# Fitting a nanobody to Archease

How does a binder grip a surface where oily side chains sit among acidic ones? Covering nonpolar groups is usually favorable, but stripping water from a charge is costly unless a partner takes its place. This site on Archease from Planctomycetota presents both kinds of chemistry. Every structure and binding outcome here is computed, not measured.

The target: MYEMFEHTADLGIHVRAATLESLLVDAARGLTAVIATDPGRIEPTVEEHFAVAGADPAWLLLDWVAEVHAAFEVRRMLFRDFEVAVSESGLEATARGERYDPARHSLAHEVKAVTQHDLAVQPTADGWEARFIVDI

The starting nanobody: EVQLQESGGGLVQAGGSLRLSCAASGSISKIKQMGWYRQAPGKQREVVAVIYIGLAPYYVDSVKGRFTISRDNAKNTVYLQMNSLKPEDTAVYYCNVQEADNPYELEWGKGTLVTVSS

Structure prediction before any mutation:
Amino acid sequence: MYEMFEHTADLGIHVRAATLESLLVDAARGLTAVIATDPGRIEPTVEEHFAVAGADPAWLLLDWVAEVHAAFEVRRMLFRDFEVAVSESGLEATARGERYDPARHSLAHEVKAVTQHDLAVQPTADGWEARFIVDI
Amino acid sequence: EVQLQESGGGLVQAGGSLRLSCAASGSISKIKQMGWYRQAPGKQREVVAVIYIGLAPYYVDSVKGRFTISRDNAKNTVYLQMNSLKPEDTAVYYCNVQEADNPYELEWGKGTLVTVSS
């Protein structure tokens, strides 16, 4: 005997920051906090570089957090420190962290995808805000 | 340190137009963002339009199709062309900038009053 049932495994991340660059840093931090229970236990000993092309801030955010997600899914890299620069051609970022070590890092959620559902990035009275949804 | 000077505010009849200017001067690194914000009496400040280098301009829904933001990079000046003005557009309009060398903060102007009479 078997049954089908509805399953919703979505998690929303809401980010607010004074500038677009700070927003993009905190979006990556937010994703990392979904993956790892204690981001403070990530040692920033390995540096990786990222580039994302585009002119739409929502698509820049989506592609950026997708790169951070893929770094964990493919290479098992967890990052603690981020630097992001936005220019006319898109975004460049530097992330510092280490390879996942099950002796030192506890995982929280399996992130299956970063989705475009309810994706939003816009200016606010105090800076910028964004929201994005991950499938867990 | 950057200094901001808004101009172009005043009294206008509903349906009319105004053009606001904001010039940035002083010791300025490359400007990444310039924007217009407004505050009506008794209300919180709200975004009107923002232009970030390399990105399409942003407008709050209430002004889309009526207002146009533009910038002159050689003069470090941002403009707001306001057409089809309504009494609800009455507010103090503030400009701001984000410099490349200060990426975590915005610098704010002192504001210019726009009054739209019915």
């Amino acid at each position: 005997m078997y049954e089908m049932f509805e399953h919703t495994a979505d998690l929303g991340i809401h980010v607010r920051a004074a500038t677009l660059e700070s927003l993009l840093v905190d979006a990556a931090r937010g994703l990392t906090a979904v993956i790892a229970t204690d981001p403070g236990r990530i040692e920033p000993t390995v540096e990786e570089h990222f580039a994302v092309a585009g002119a739409d801030p929502a698509w820049l955010l989506l592609d950026w957090v997708a790169e951070v997600h893929a770094a964990f899914e493919v290479r098992r890299m967890l990052f603690r420190d981020f630097e992001v620069a936005v220019s006319e051609s898109g975004l460049e970022a530097t992330a510092r962290g280490e390879r996942y070590d099950p002796a030192r890092h506890s995982l929280a959620h399996e992130v299956k995808a970063v989705t475009q559902h309810d994706l939003a990035v816009q200016p606010t009275a105090d800076g910028w805000e964004a929201r994005f949804i991950v499938d867990i | 340190e950057v200094q901001l000077q808004e101009s172009g505010g005043g009294l206008v009849q509903a349906g009319g137009s105004l053009r606001l200017s904001c010039a940035a001067s002083g010791s300025i690194s490359k400007i990444k963002q310039m924007g217009w914000y407004r505050q009506a009496p008794g209300k919180q400040r709200e975004v009107v339009a923002v232009i970030y280098i390399g990105l399409a301009p942003y407008y709050v829904d209430s002004v889309k199709g009526r207002f146009t933001i533009s910038r002159d990079n050689a003069k470090n000046t941002v403009y707001l062309q306001m057409n089809s003005l309504k009494p609800e557009d009455t507010a103090v309009y503030y400009c701001n900038v984000q410099e490349a060398d200060n990426p975590y903060e915005l610098e704010w102007g002192k504001g210019t009053l726009v009054t739209v009479s019915s």

Numbering runs sequentially along each chain, not by an antibody scheme. The binder's three recognition loops are CDR1, CDR2 and CDR3. Each variant is made from, and compared with, the working design, meaning the best so far.

Variant 1. Y to D at position 52 replaces a CDR2 ring that rests against target L20 and V86 and hydrogen-bonds to target E21. The variant is predicted to bind far more loosely. No reliable complex emerges, probably because aspartate gives up nonpolar contact and brings a negative charge toward E21.

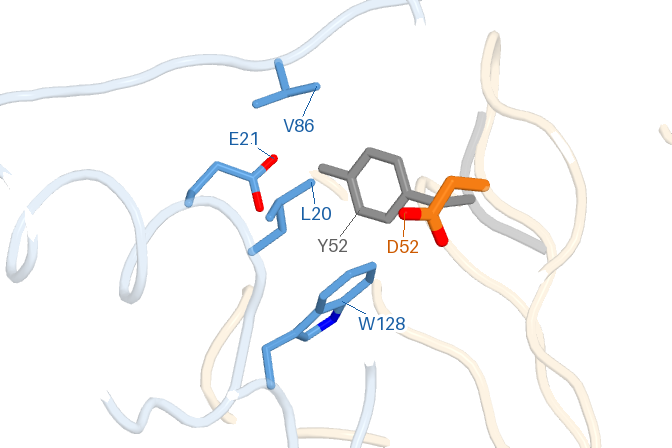
Y to D at position 52, overlaid on the earlier pose, with the old side chain gray, the new one orange, and target L20, E21, V86 and W128 blue. Throughout, dashed lines are the polar contacts of just the one model drawn; the text goes by what most predictions agree on, which may be fewer bonds.

Variant 2. Q to Y at position 33 alters a CDR1 residue that hydrogen-bonds to target W128. With this mutation, the target is expected to find the binder a far looser partner. Its placement becomes uncertain, and the ring may be too bulky here.

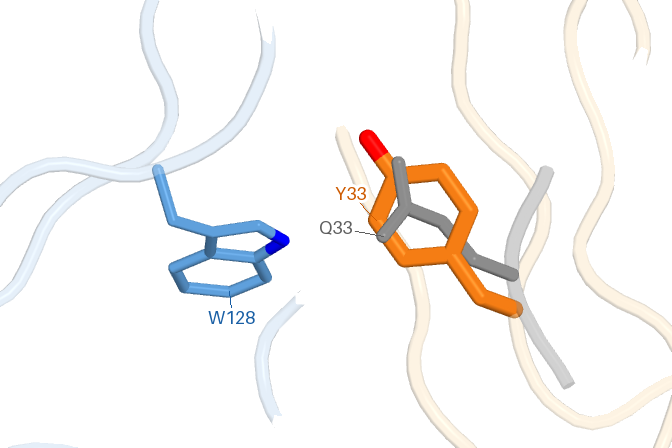
Q to Y at position 33, beside target W128.

Variant 3. Q to Y at position 33 comes with L to G at position 55, changing the binder's contacts with target W128 and with target A55 and P57, respectively. In the model, this variant engages far less strongly than the working design. It has no clear docking position. Glycine removes a nonpolar side chain, but the tyrosine alone could explain the loss.

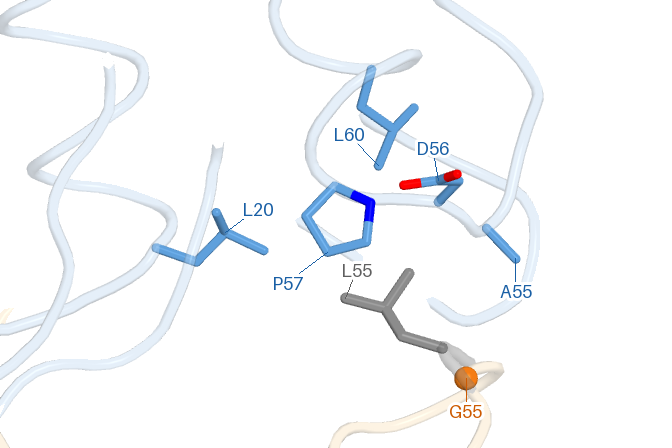
L to G at position 55, with target L20, A55, D56, P57 and L60.

Variant 4. Y to R at position 52 and L to F at position 55 change two CDR2 residues, the first touching target L20, E21 and V86, the second target A55 and P57. Predicted binding is far looser. There is no dependable structure to inspect, and this pair alone cannot show which mutation is responsible.

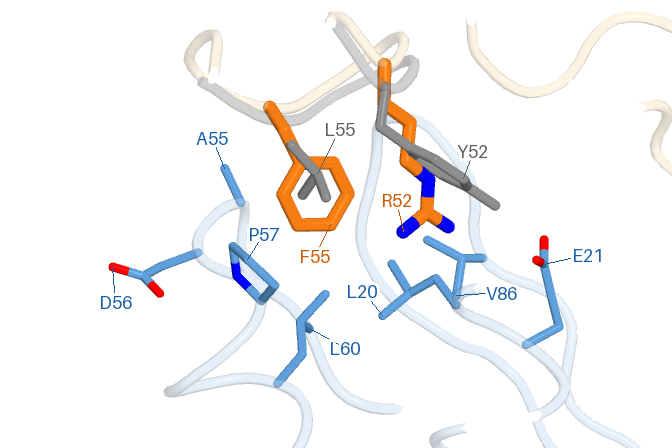
Y to R at position 52 and L to F at position 55, overlaid on the earlier pose near target L20, E21, P57 and V86.

Variant 5. A to S at position 56 adds a hydroxyl to a CDR2 residue with no lasting target contact. The target is expected to find this an essentially unchanged partner. Serine makes no lasting contact either, which likely explains the tie, and alanine stays.

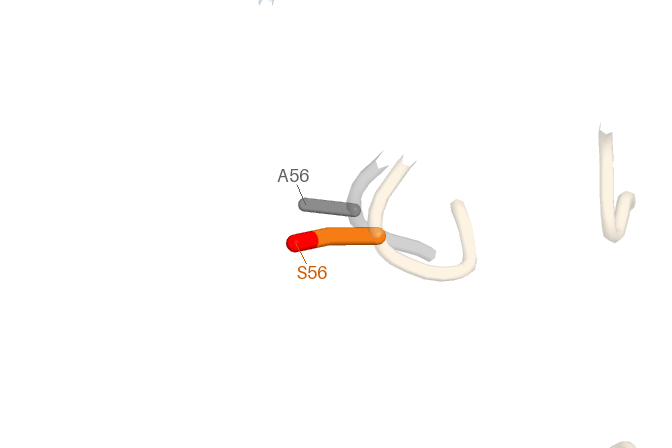
A to S at position 56, with no target residue near enough to draw.

Variant 6. I to F at position 31 accompanies Y to L at position 52. Binder I31 has no persistent contact, while Y52 meets target L20, E21 and V86. The variant is predicted to engage more strongly, and it becomes the working design. L52 lies against target L20 and W128, without the hydrogen bond to E21. Elsewhere, binder K32 gains packing against target E21, and target S22 trades contact with binder Y104 for a backbone hydrogen bond with binder P103. Leucine seems to suit this nonpolar patch, but neither mutation can be credited alone.

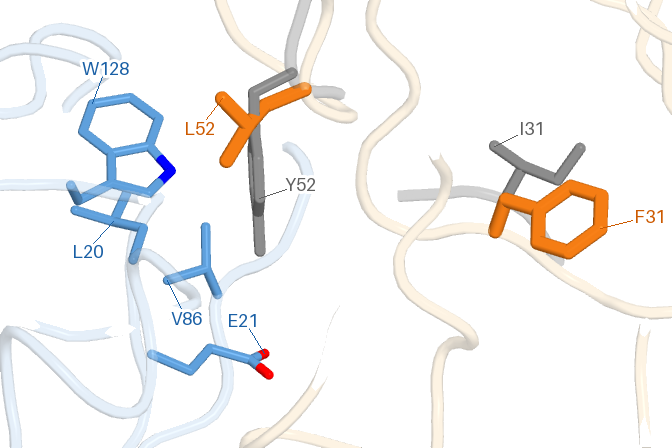
Y to L at position 52 and I to F at position 31, with target L20, E21, V86 and W128.

Variant 7. I to E at position 53 replaces a CDR2 side chain that leans on target S87 and E88. The modelled variant binds more loosely. The glutamate sits near E88, so repulsion probably adds to the cost of losing a nonpolar side chain.

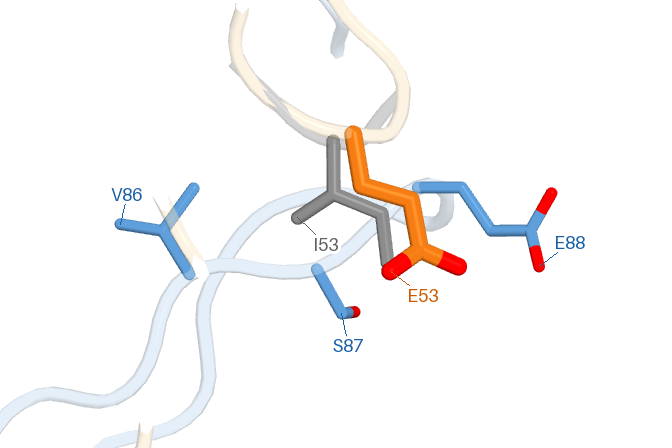
I to E at position 53, with target V86, S87 and E88.

Variant 8. I to R at position 53 puts the opposite charge at that same contact with target S87 and E88. If it goes in, the target is predicted to find a far looser partner. No convincing complex forms, although arginine could in principle pair with E88. The position seems to prefer a compact, uncharged residue.

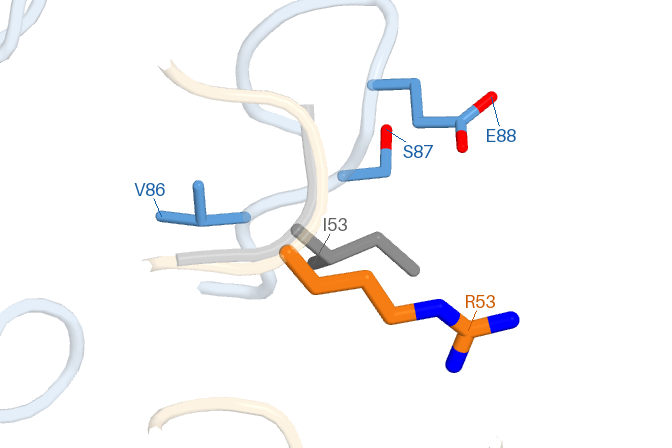
I to R at position 53, with target V86, S87 and E88.

Variant 9. Q to E at position 33 swaps an amide for an acid where the binder both touches and hydrogen-bonds to target W128. The computed variant engages far less strongly than the working design. Its binding geometry is unresolved, but the two side chains are so alike in shape that charge is the likely problem.

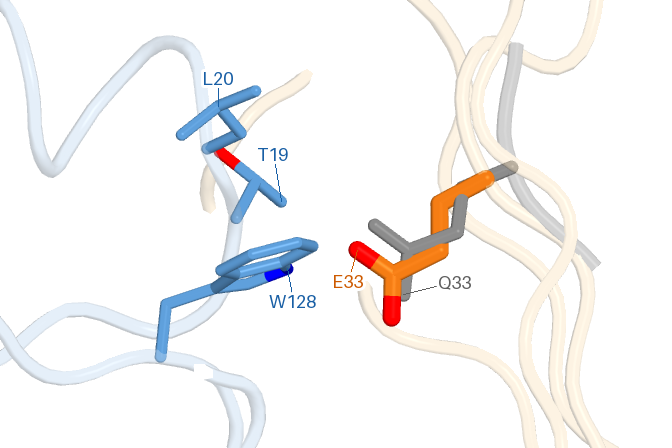
Q to E at position 33, overlaid on the earlier pose with target T19, L20 and W128.

Variant 10. K to L at position 32 replaces a CDR1 lysine that lies along target E21, forms a salt bridge with it, and hydrogen-bonds to the backbone of target V86. Predicted binding is looser. Leucine still touches E21 but makes neither polar interaction, suggesting that lysine's charged tip matters.

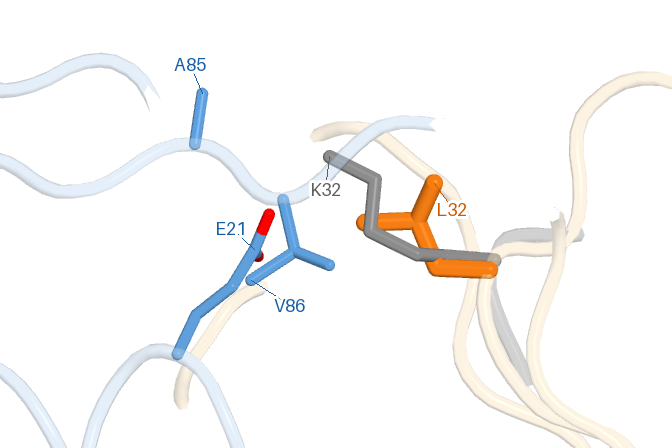
K to L at position 32, with target E21, A85 and V86.

Variant 11. Q to I at position 33 puts a branched hydrocarbon where glutamine meets target W128. The target is expected to find this a far looser partner. The model offers no trustworthy arrangement, perhaps because branching close to the backbone fits poorly here.

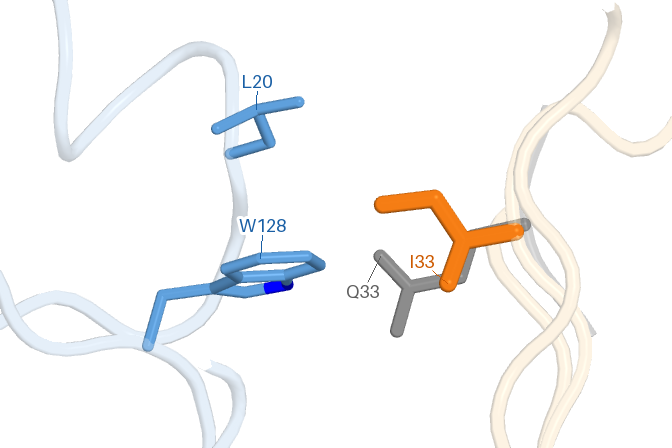
Q to I at position 33, with target L20 and W128.

Variant 12. K to R at position 32 joins Q to Y at position 33, altering the binder's links to target E21, V86 and W128. The variant is predicted to engage far less strongly. It cannot be placed with confidence, and since this tyrosine is already damaging by itself, we learn little about arginine.

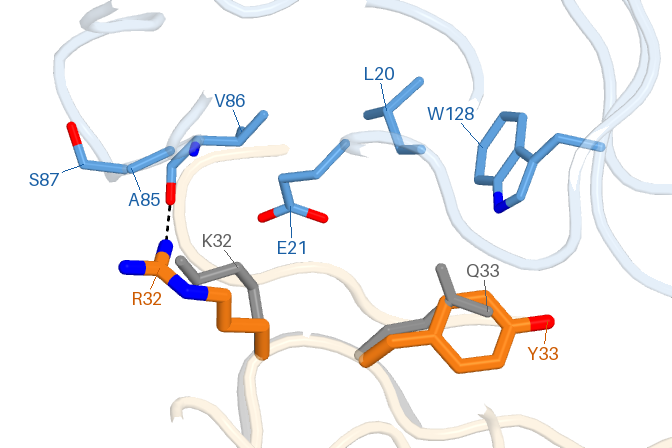
K to R at position 32 and Q to Y at position 33, near target E21, V86 and W128.

Variant 13. L to F at position 55, now alone, enlarges the side chain resting on target A55 and P57. The variant binds more tightly in the prediction and becomes the working design. Phenylalanine keeps both contacts and adds target D56, L60 and V86, so its broad ring probably fills this patch better. That points to arginine as the trouble in variant 4, though the background differs.

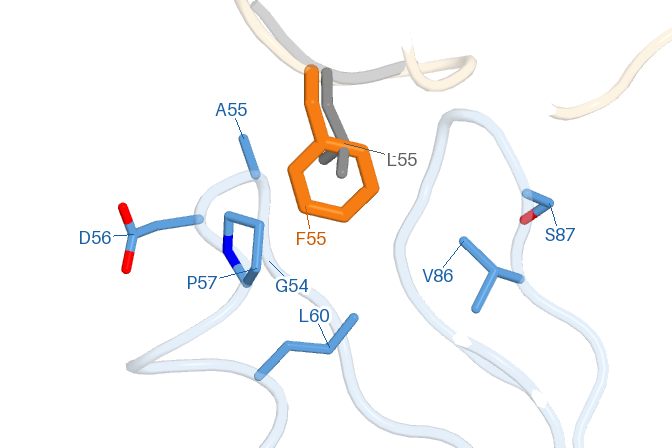
L to F at position 55, near target A55, D56, P57, L60 and V86.

Variant 14. I to S at position 28 comes with L to Y at position 52. Binder I28 has no stable contact, and L52 touches target L20 and W128. The target is expected to find this a tighter partner, and both mutations are kept. S28 makes no stable contact either, while the restored Y52 covers target L20, V86 and W128. Binder F55 shifts from target V86 to L20, binder Y58 gains target Q122, and binder Y37 loses its hydrogen bond to the target's T124 backbone. Swaps in both directions at position 52 have now accompanied gains, and the contacts do not settle why.

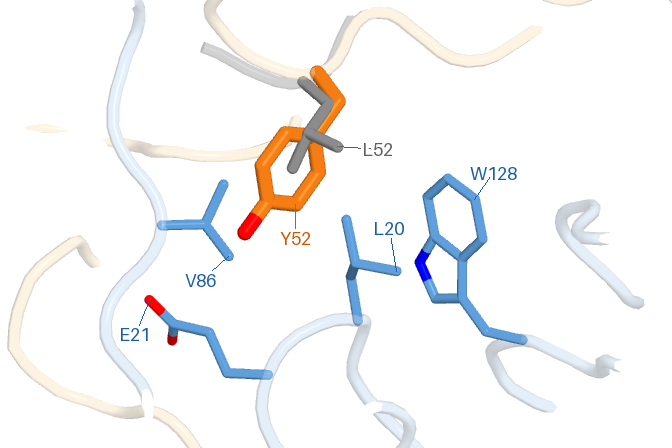
L to Y at position 52, with target L20, E21, V86 and W128.

Variant 15. Q to M at position 33 accompanies Y to L at position 104. Binder Q33 hydrogen-bonds to target W128, while Y104, in CDR3, only grazes target A18, T19 and S22. The modelled variant engages about as strongly as the working design, which stays. M33 rests against W128, and L104 brushes target T124 and A125. Among other shifts, binder Q98 gains a hydrogen bond to the target's A18 backbone, and binder R45 loses its salt bridge to target D126. Neutral, flexible methionine may stand in for glutamine, at least in this pairing.

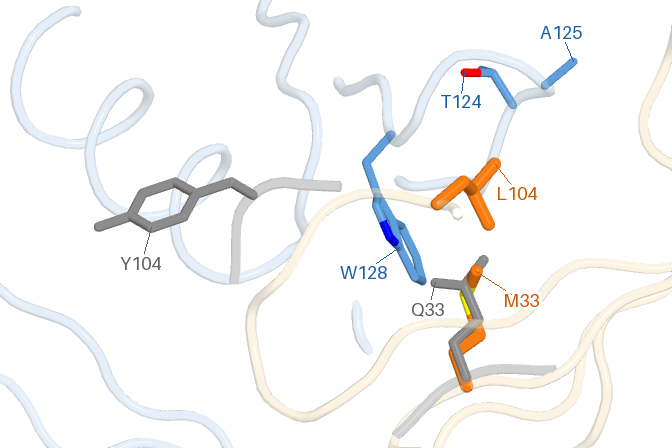
Q to M at position 33 and Y to L at position 104, with the old binder overlaid on the new pose near target T124, A125 and W128.

The best design is variant 14, predicted to bind far better than the start, with a confidently modelled interface. Its net mutations are I to S at position 28, I to F at position 31 and L to F at position 55.

Its sequence: EVQLQESGGGLVQAGGSLRLSCAASGSSSKFKQMGWYRQAPGKQREVVAVIYIGFAPYYVDSVKGRFTISRDNAKNTVYLQMNSLKPEDTAVYYCNVQEADNPYELEWGKGTLVTVSS

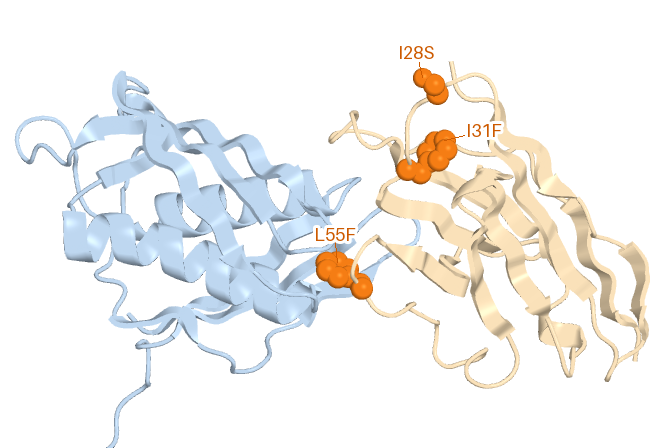
The final complex, with the target pale blue, the binder pale orange, and side chains that differ from the start as orange spheres.

What does this target want? The predictions favor a largely nonpolar CDR2: phenylalanine at 55 against the target's P57 and L60 patch, tyrosine or leucine at 52 over target L20 and W128, and isoleucine at 53 beside target S87. In CDR1, they favor lysine at 32 to pair with target E21, and a slender, neutral residue at 33, either glutamine or possibly methionine. Binder Q98 and P103 add hydrogen bonds around target T19 to S22, while binder Y37, R45, V50 and Y58 hold target Q122 to D126, though none of these is tested by mutation. The predictions argue against charge at binder positions 52 and 53, against trading K32 for leucine, and against an acid, a bulky ring or branching near the backbone at 33.